# Reshaping a minibinder for molybdopterin-guanine dinucleotide biosynthesis protein B

The starting design is a helical minibinder of 80 residues with no reliably predicted position on its target, molybdopterin-guanine dinucleotide biosynthesis protein B from Gammaproteobacteria. Every structure and outcome here reflects a computer prediction of the interface, with nothing measured at the bench.

Target sequence: MQPMLGITGYSGSGKTTLLEKLLPELLRLGLRVSVIKHSHHNAQIDKEGKDSWRMKEAGATQVMLACDKRWALMTETPKSLTLDYLAQQFSPQMTDLILVEGFKQEPIVKILVHRQDMTKPCPPCDEYVIALATDYPVQTSVPLLDINNPTQIATFILAWYKTTT

Starting binder sequence: DAHDRLLALLERVIDRVQDRRRRERFLGLVVAIAAAGEVPDRVIARERDWARNHPNAQVRRLAQRGLDYLIEQRREQRAQ

Here is the predicted structure of the unmutated complex.
């Protein structure tokens, strides 16, 4: 199974923006990256009334949408959804590294993100946090990275990736 | 000082490396040590002791991987 690295922080901390900037940097460094993102809502992956939604409501346990450039497989989630189950859905031929946005309670290696303008204080770094990325100085036992410097963060991620493979 | 805190974290996790995620955590802390500044002799010595003397073979292999990384990083840091 490919290595997983969490990118965690409060809602509004810039996790999604950081991920969007990290992906091209990691690709330039030679890593094919896939992403798992947690949604707290039972989000509408498919809109009500669409053909795929109708097939799901009629009882299909999986529905695939395909076009010339891409496809998507929608699966009704088993009762016990795990991060390992989700990670197993990525092809090893297409994925070197899995970035995980959210799932902050999962016992996976992670980079914690925080911005100075958040009303909540920086969460404590637990034993799974290997770096903290902020836009302000923080005293911490782990390396402090600049959340606004995705090249720096990607270089750190590559170093970690190389130790695990 | 940061290295001492990171080494303390390594000491707490080294015996709990029974699965992939915990081994990745250990190696992540090793990378963090190198990123925190020039790697001190005491960290190298601790990793070397684990690599040679830890009773668990899986731990010895993991510690050796960490040691190799730290030696290379310190060499690069000293060449600057």
């Amino acid at each position: 199974m490919q290595p997983m690295l969490g990118i965690t922080g409060y809602s509004g901390s810039g996790k999604t923006t950081l991920l969007e900037k990290l992906l091209p940097e990691l690709l330039r460094l030679g890593l094919r990256v896939s992403v798992i993102k947690h949604s707290h809502h039972n989000a509408q992956i498919d809109k009500e009334g669409k053909d795929s939604w109708r097939m799901k409501e009629a009882g299909a346990t999986q529905v695939m949408l395909a076009c010339d450039k891409r496809w998507a497989l929608m699966t009704e989630t088993p009762k016990s959804l795990t991060l390992d189950y989700l990670a197993q859905q990525f092809s090893p031929q297409m994925t070197d590294l899995i970035l995980v946005e959210g799932f902050k309670q999962e016992p996976i290696v992670k980079i914690l993100v925080h911005r100075q303008d958040m009303t909540k204080p920086c969460p404590p770094c637990d034993e799974y946090v290997i770096a903290l990325a902020t836009d302000y100085p923080v005293q911490t036992s782990v390396p402090l990275l600049d959340i606004n410097n995705p090249t720096q963060i990607a270089t750190f991620i590559l170093a970690w990736y190389k130790t695990t493979t | 000082d940061a290295h001492d805190r990171l080494l303390a974290l390594l000491e707490r996790v080294i015996d709990r490396v029974q699965d992939r995620r915990r081994r990745e955590r250990f190696l992540g802390l090793v990378v963090a040590i190198a990123a925190a500044g020039e790697v001190p002799d005491r960290v190298i010595a601790r990793e070397r002791d684990w690599a040679r003397n830890h009773p668990n073979a899986q731990v010895r292999r993991l510690a050796q991987r960490g040691l190799d990384y730290l030696i290379e990083q310190r060499r690069e840091q000293r060449a600057q």

Each design is made from, and compared with, the best one so far, called the incumbent. Substitutions always refer to the binder.

## 1. A45E

With no dependable contacts to go on, what does A45E do in helix 3? It outperforms the start in silico and becomes the incumbent. The binder now has a defined placement, yet Glu45 makes no consistent contact with the target, so direct interactions do not explain the gain.

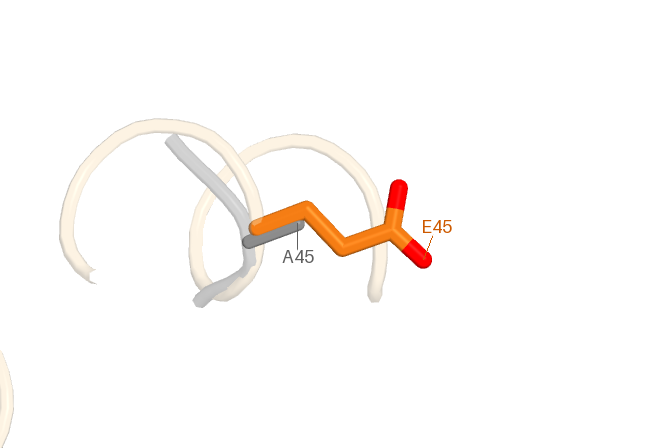
A45E has no target residue near enough to draw; close-ups show the old side chain in gray, the new in orange and target residues in blue. Throughout, dashed lines are the polar contacts of just the one model drawn; the text counts only contacts that most of the models share.

## 2. L27G

Leu27 in helix 2 rests against target Thr163, so what happens when L27G removes its side chain? The substitution is predicted to be advantageous and is kept. The Gly27 backbone hydrogen-bonds to Thr163. Binder Arg20 gains a salt bridge to target Asp84, while binder Arg21 and Glu24 hydrogen-bond to the target backbone at Pro107 and Met4, respectively. Binder Arg5 and Leu6 leave target Ser141, and binder Val31 leaves Thr163. Removing bulk may let helix 2 settle closer.

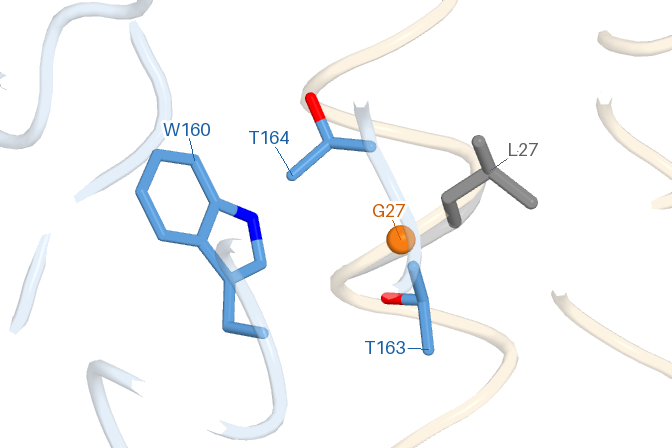
L27G is shown with target Trp160, Thr163 and Thr164.

## 3. A32K

Ala32 in helix 2 just grazes target Pro143, so how does the longer, charged side chain of A32K fare? It underperforms badly in silico and is dropped. The binder can no longer be placed with confidence, leaving no contacts to explain why lysine fares poorly in this sequence.

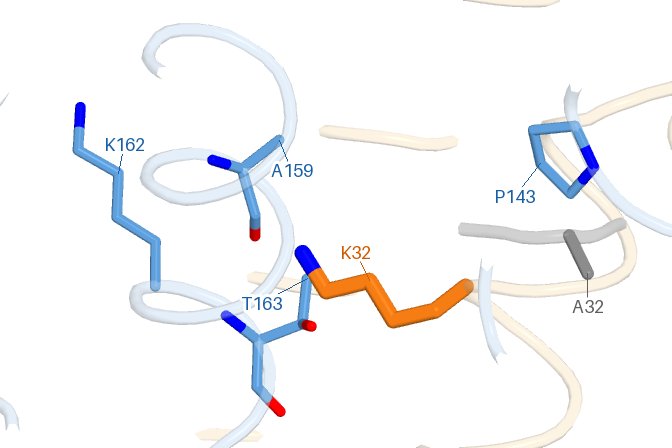
A32K is laid onto the earlier design's pose, beside target Pro143, Ala159, Lys162 and Thr163.

## 4. Y69F

Tyr69 in helix 4 lies against target Ala159 and Thr163; does losing its hydroxyl through Y69F matter? The change is predicted to be tolerated, but the incumbent stays. Phe69 touches the same two residues, suggesting that the ring supplies the contact.

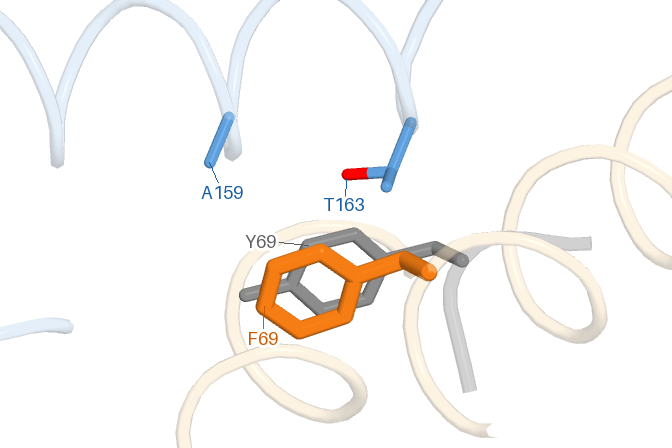
Y69F appears beside target Ala159 and Thr163.

## 5. G28A + G66A

Gly28 in helix 2 brushes target Ile130 and Trp160, while Gly66 in helix 4 has no regular partner. What does G28A + G66A achieve by adding a methyl group to each? The design roughly matches the incumbent in silico and is not adopted. Ala28 packs against Ile130, Ala66 grazes target Thr163, and binder Leu62 meets target Thr165, but binder Gly27 loses its hydrogen bond. Gains and losses may cancel.

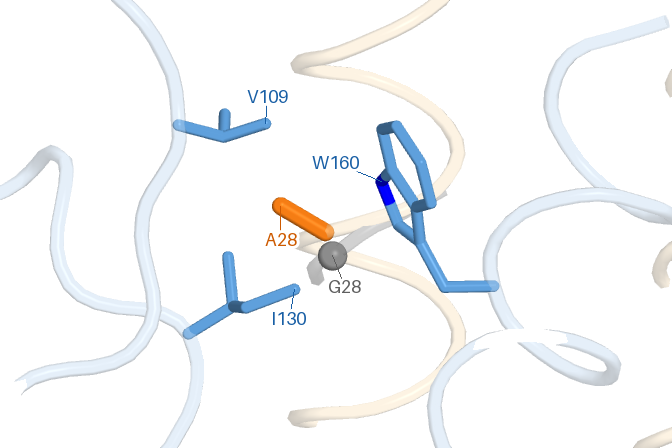
G28A is shown with target Val109, Ile130 and Trp160.

## 6. E24F + Y69W

Glu24 in helix 2 contacts target Pro3, Val109 and Trp160 and hydrogen-bonds to the target's Met4 backbone; binder Tyr69 touches target Ala159 and Thr163. How do the larger rings of E24F + Y69W compare? The pair is predicted to be damaging and is discarded. Trp69 keeps the same partners. Phe24 retains the packing and a backbone hydrogen bond to Trp160 and adds target Thr164, but loses the Met4 bond. That loss is a plausible cause, although neither substitution is tested alone.

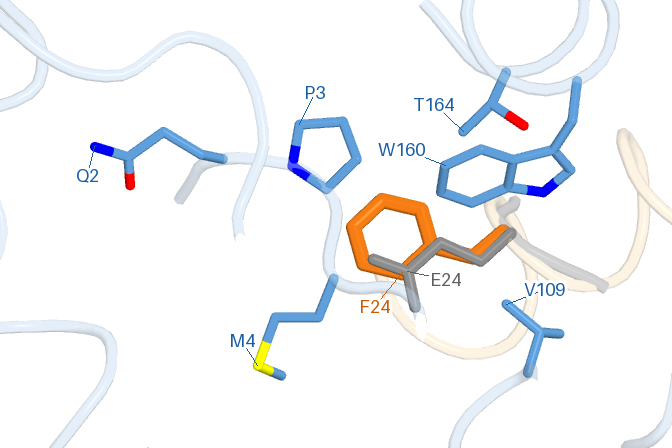
E24F sits among target Gln2, Pro3, Met4, Val109, Trp160 and Thr164.

## 7. V30Y

Val30 in helix 2 leans on target Thr163, so what follows when V30Y puts an aromatic ring there? The design underperforms the incumbent by a wide margin in silico and is set aside. No dependable pose remains; perhaps tyrosine is too large for this spot.

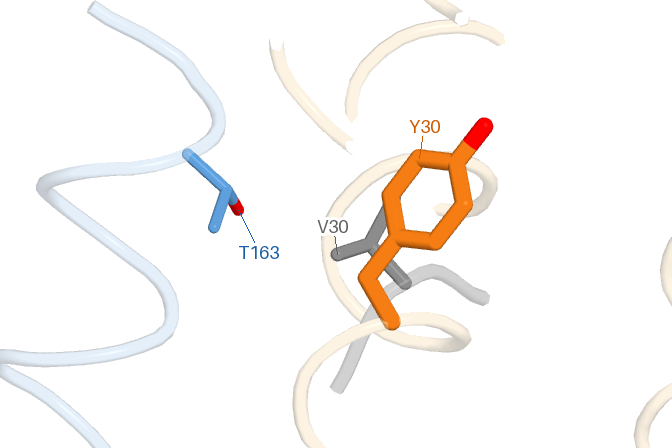
V30Y is drawn with target Thr163.

## 8. R25Q + A32K

In helix 2, Arg25 contacts target Val109 and Tyr128 and forms a salt bridge with target Glu127, while Ala32 skims target Pro143. What comes of R25Q + A32K, which moves a positive charge along the helix? It greatly outperforms the incumbent in silico, and both substitutions carry forward.

Gln25 only brushes the arginine's former partners. Lys32 hydrogen-bonds to the backbone of target Val129 and lies against target Ile130 and Val142, which suits a hydrocarbon chain tipped with an amine. Binder Glu24 gains packing with target Met4, while binder Gly27 and Val30 lose their hydrogen bond and packing, respectively, with target Thr163. Since A32K alone is predicted to be very damaging, its effect depends on position 25. Removing the arginine may free the helix to seat the lysine, though R25Q alone is untested.

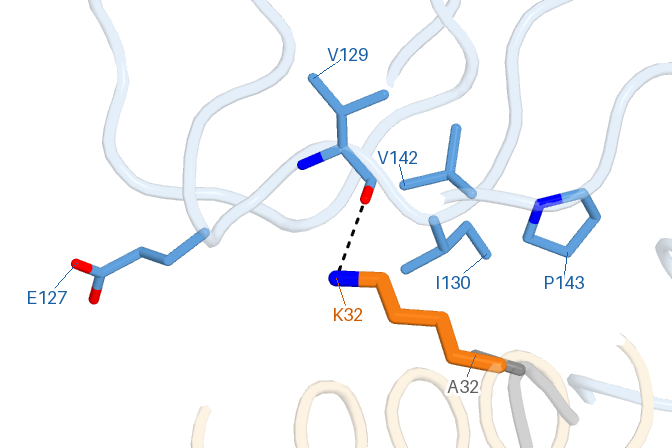
A32K is shown with target Glu127, Val129, Ile130, Val142 and Pro143.

## 9. H54N

Does H54N matter, given that His54 lies in a binder loop without lasting target contact? It is predicted to be severely damaging, so histidine stays. The binder's placement becomes uncertain. Interface contacts offer no explanation, though the histidine might support the binder's own fold.

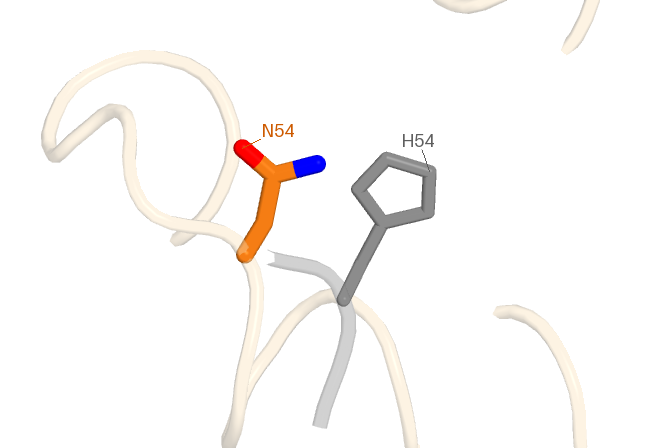
H54N is laid onto the earlier design's pose, with no target residue close enough to draw.

## 10. A35G

Ala35 in helix 2 packs against target Pro143, so what does trimming it with A35G do? This design outperforms the incumbent in silico and replaces it. Gly35 makes only glancing contact with Pro143. The extra room may help neighboring residues settle, but the contacts alone do not account for the gain.

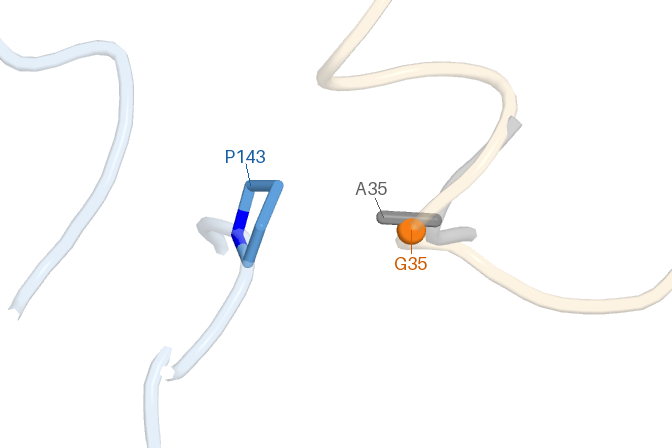
A35G appears next to target Pro143.

## 11. V59I

Val59 in helix 4 has no consistent target partner; what is the effect of one more carbon, in V59I? The design underperforms sharply in silico and is not kept. The pose shifts, Ile59 grazes target Thr165, and binder Arg61 loses its hydrogen bond to that residue's backbone. The added bulk may nudge helix 4 out of position.

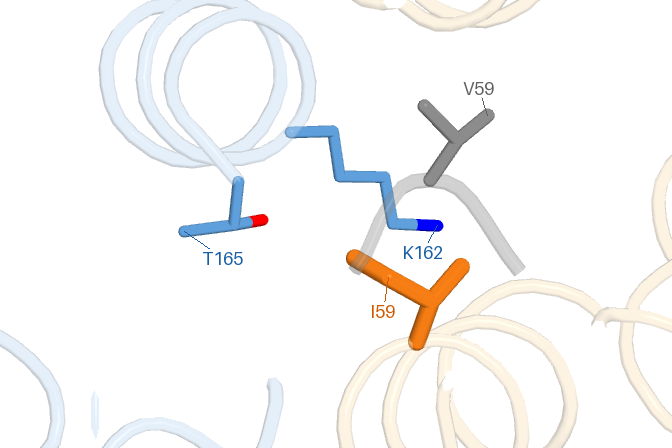
V59I is shown near target Lys162 and Thr165, with the old binder laid onto the new pose.

## 12. H3F + E38L

Neither His3 in helix 1 nor Glu38 in a binder loop reliably touches the target, so what if H3F + E38L makes both hydrophobic? The pair is predicted to be tolerated, leaving the incumbent in place. Neither new side chain engages the target, which probably explains the indifference.

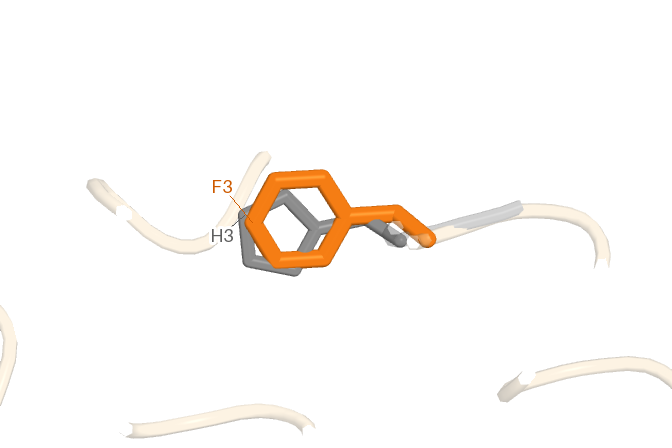
H3F is shown with no target residue in drawing range.

## 13. R65W

Arg65 in helix 4 lies along target Lys162 and Thr165; how does R65W fare there? The substitution is predicted to be strongly damaging, and arginine remains. Trp65 contacts Lys162 but not Thr165. A rigid ring may be unable to follow the end of the target chain as flexible arginine does.

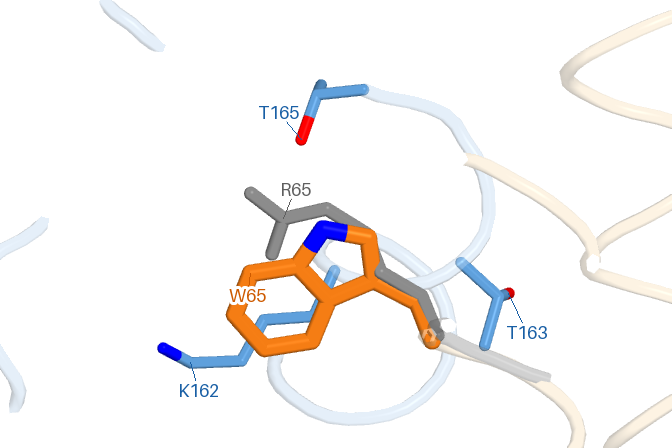
R65W is drawn with target Lys162, Thr163 and Thr165.

## 14. L62R

Leu62 in helix 4 nestles against target Thr164 and Thr165, so what does L62R bring? In silico it underperforms heavily, and the incumbent stands. The binder takes a different pose, in which Arg62 has no persistent target contact. The earlier arrangement probably relies on a compact nonpolar side chain here.

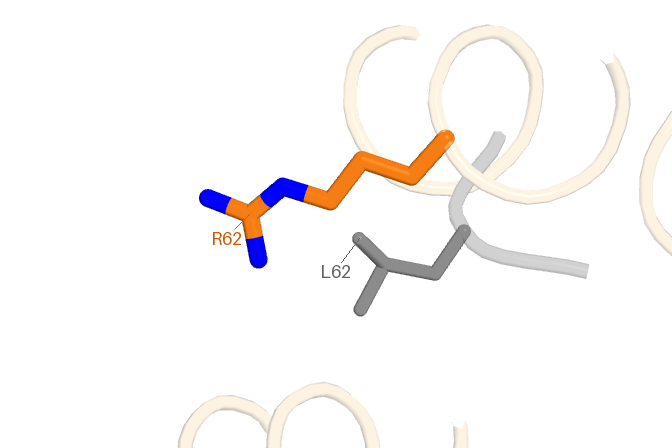
L62R is shown with the old binder laid onto the new pose and no target residue near enough to draw.

## 15. A34G

Ala34 in helix 2 makes no regular target contact; does A34G change anything? The design is about level with the incumbent in silico and is not retained. Gly34 also lacks a partner, and although binder Val31 gains contact with target Ile130, no clear benefit follows.

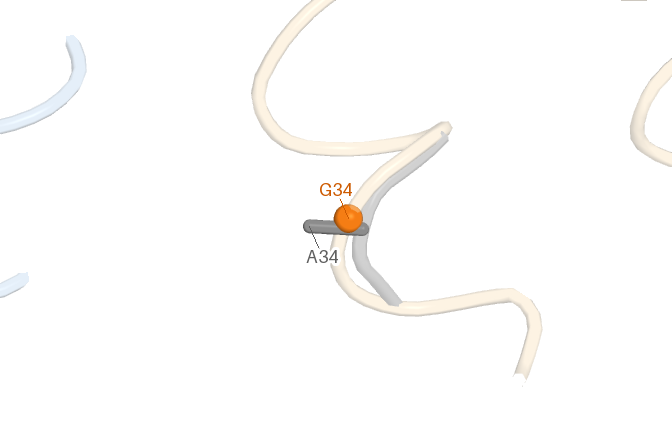
A34G appears without any target residue close enough to draw.

## 16. G66E

In the incumbent, Gly66 of helix 4 lightly touches target Thr163, so what happens with G66E? It is predicted to be highly damaging and is dropped. The binder loses its defined placement. Since alanine is tolerated here alongside G28A, glutamate's greater size or its charge is the likely difficulty.

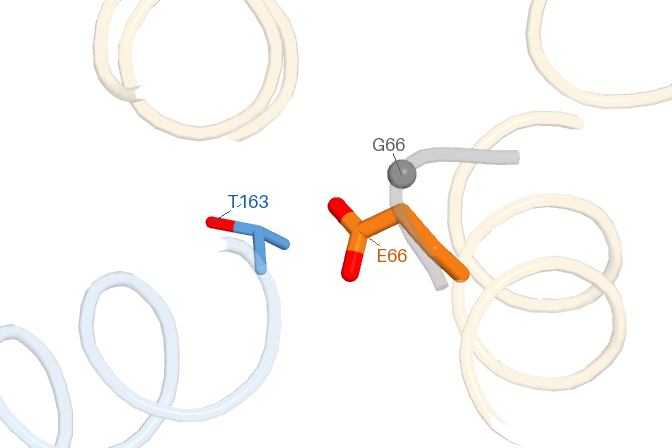
G66E is laid onto the earlier design's pose, beside target Thr163.

## 17. E38L

What does E38L do alone, at a binder loop position with no lasting target contact? It is predicted to be tolerated, and the incumbent is unchanged. Leu38 finds no partner either. Binder Leu62 loses its packing with target Thr165, apparently at little cost.

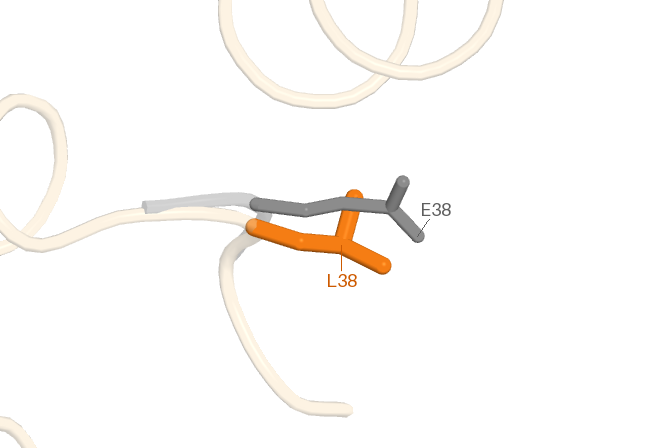
E38L is shown with no target residue within drawing distance.

## What the predictions favor

The best overall is design 10, carrying R25Q + L27G + A32K + A35G + A45E. It far outperforms the start in silico and has a confidently predicted interface.

Final binder sequence: DAHDRLLALLERVIDRVQDRRRREQFGGLVVKIAGAGEVPDRVIERERDWARNHPNAQVRRLAQRGLDYLIEQRREQRAQ

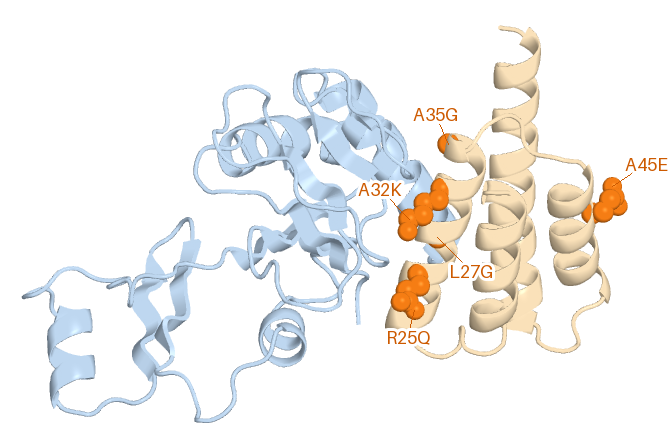
The final complex shows the target in pale blue and the binder in pale orange, with side chains that differ from the start as orange spheres.

The predictions favor an interface led by binder helix 2, with long polar side chains reaching the target's backbone. Glu24 hydrogen-bonds to target Met4 while packing against target Pro3, Val109, Trp160 and Thr164. Lys32, favored together with binder Gln25, bonds to the target backbone at Glu127 and Val129 and lies across target Ile130, Val142 and Pro143. Binder Arg20 and Arg21 form salt bridges with target Asp84, and binder Arg21 and Arg23 bond to the target backbone at Pro107 and Thr164, respectively. Binder Val31 supplies nonpolar contact with target Phe156 and Trp160. Glycine is preferred over the original residues at binder positions 27 and 35.

Helix 4 holds the end of the target chain. Here the modelled interface uses a hydrogen-bond donor at binder Arg61, compact nonpolar Leu62, flexible Arg65 and an aromatic ring at position 69.

On the binder, the predictions argue against large rings at 30 and 65, arginine at 62, glutamate at 66, Lys32 alongside Arg25, and E24F + Y69W together. They also favor keeping Glu45, His54 and Val59, which matter to the computed outcome even without consistent target contact.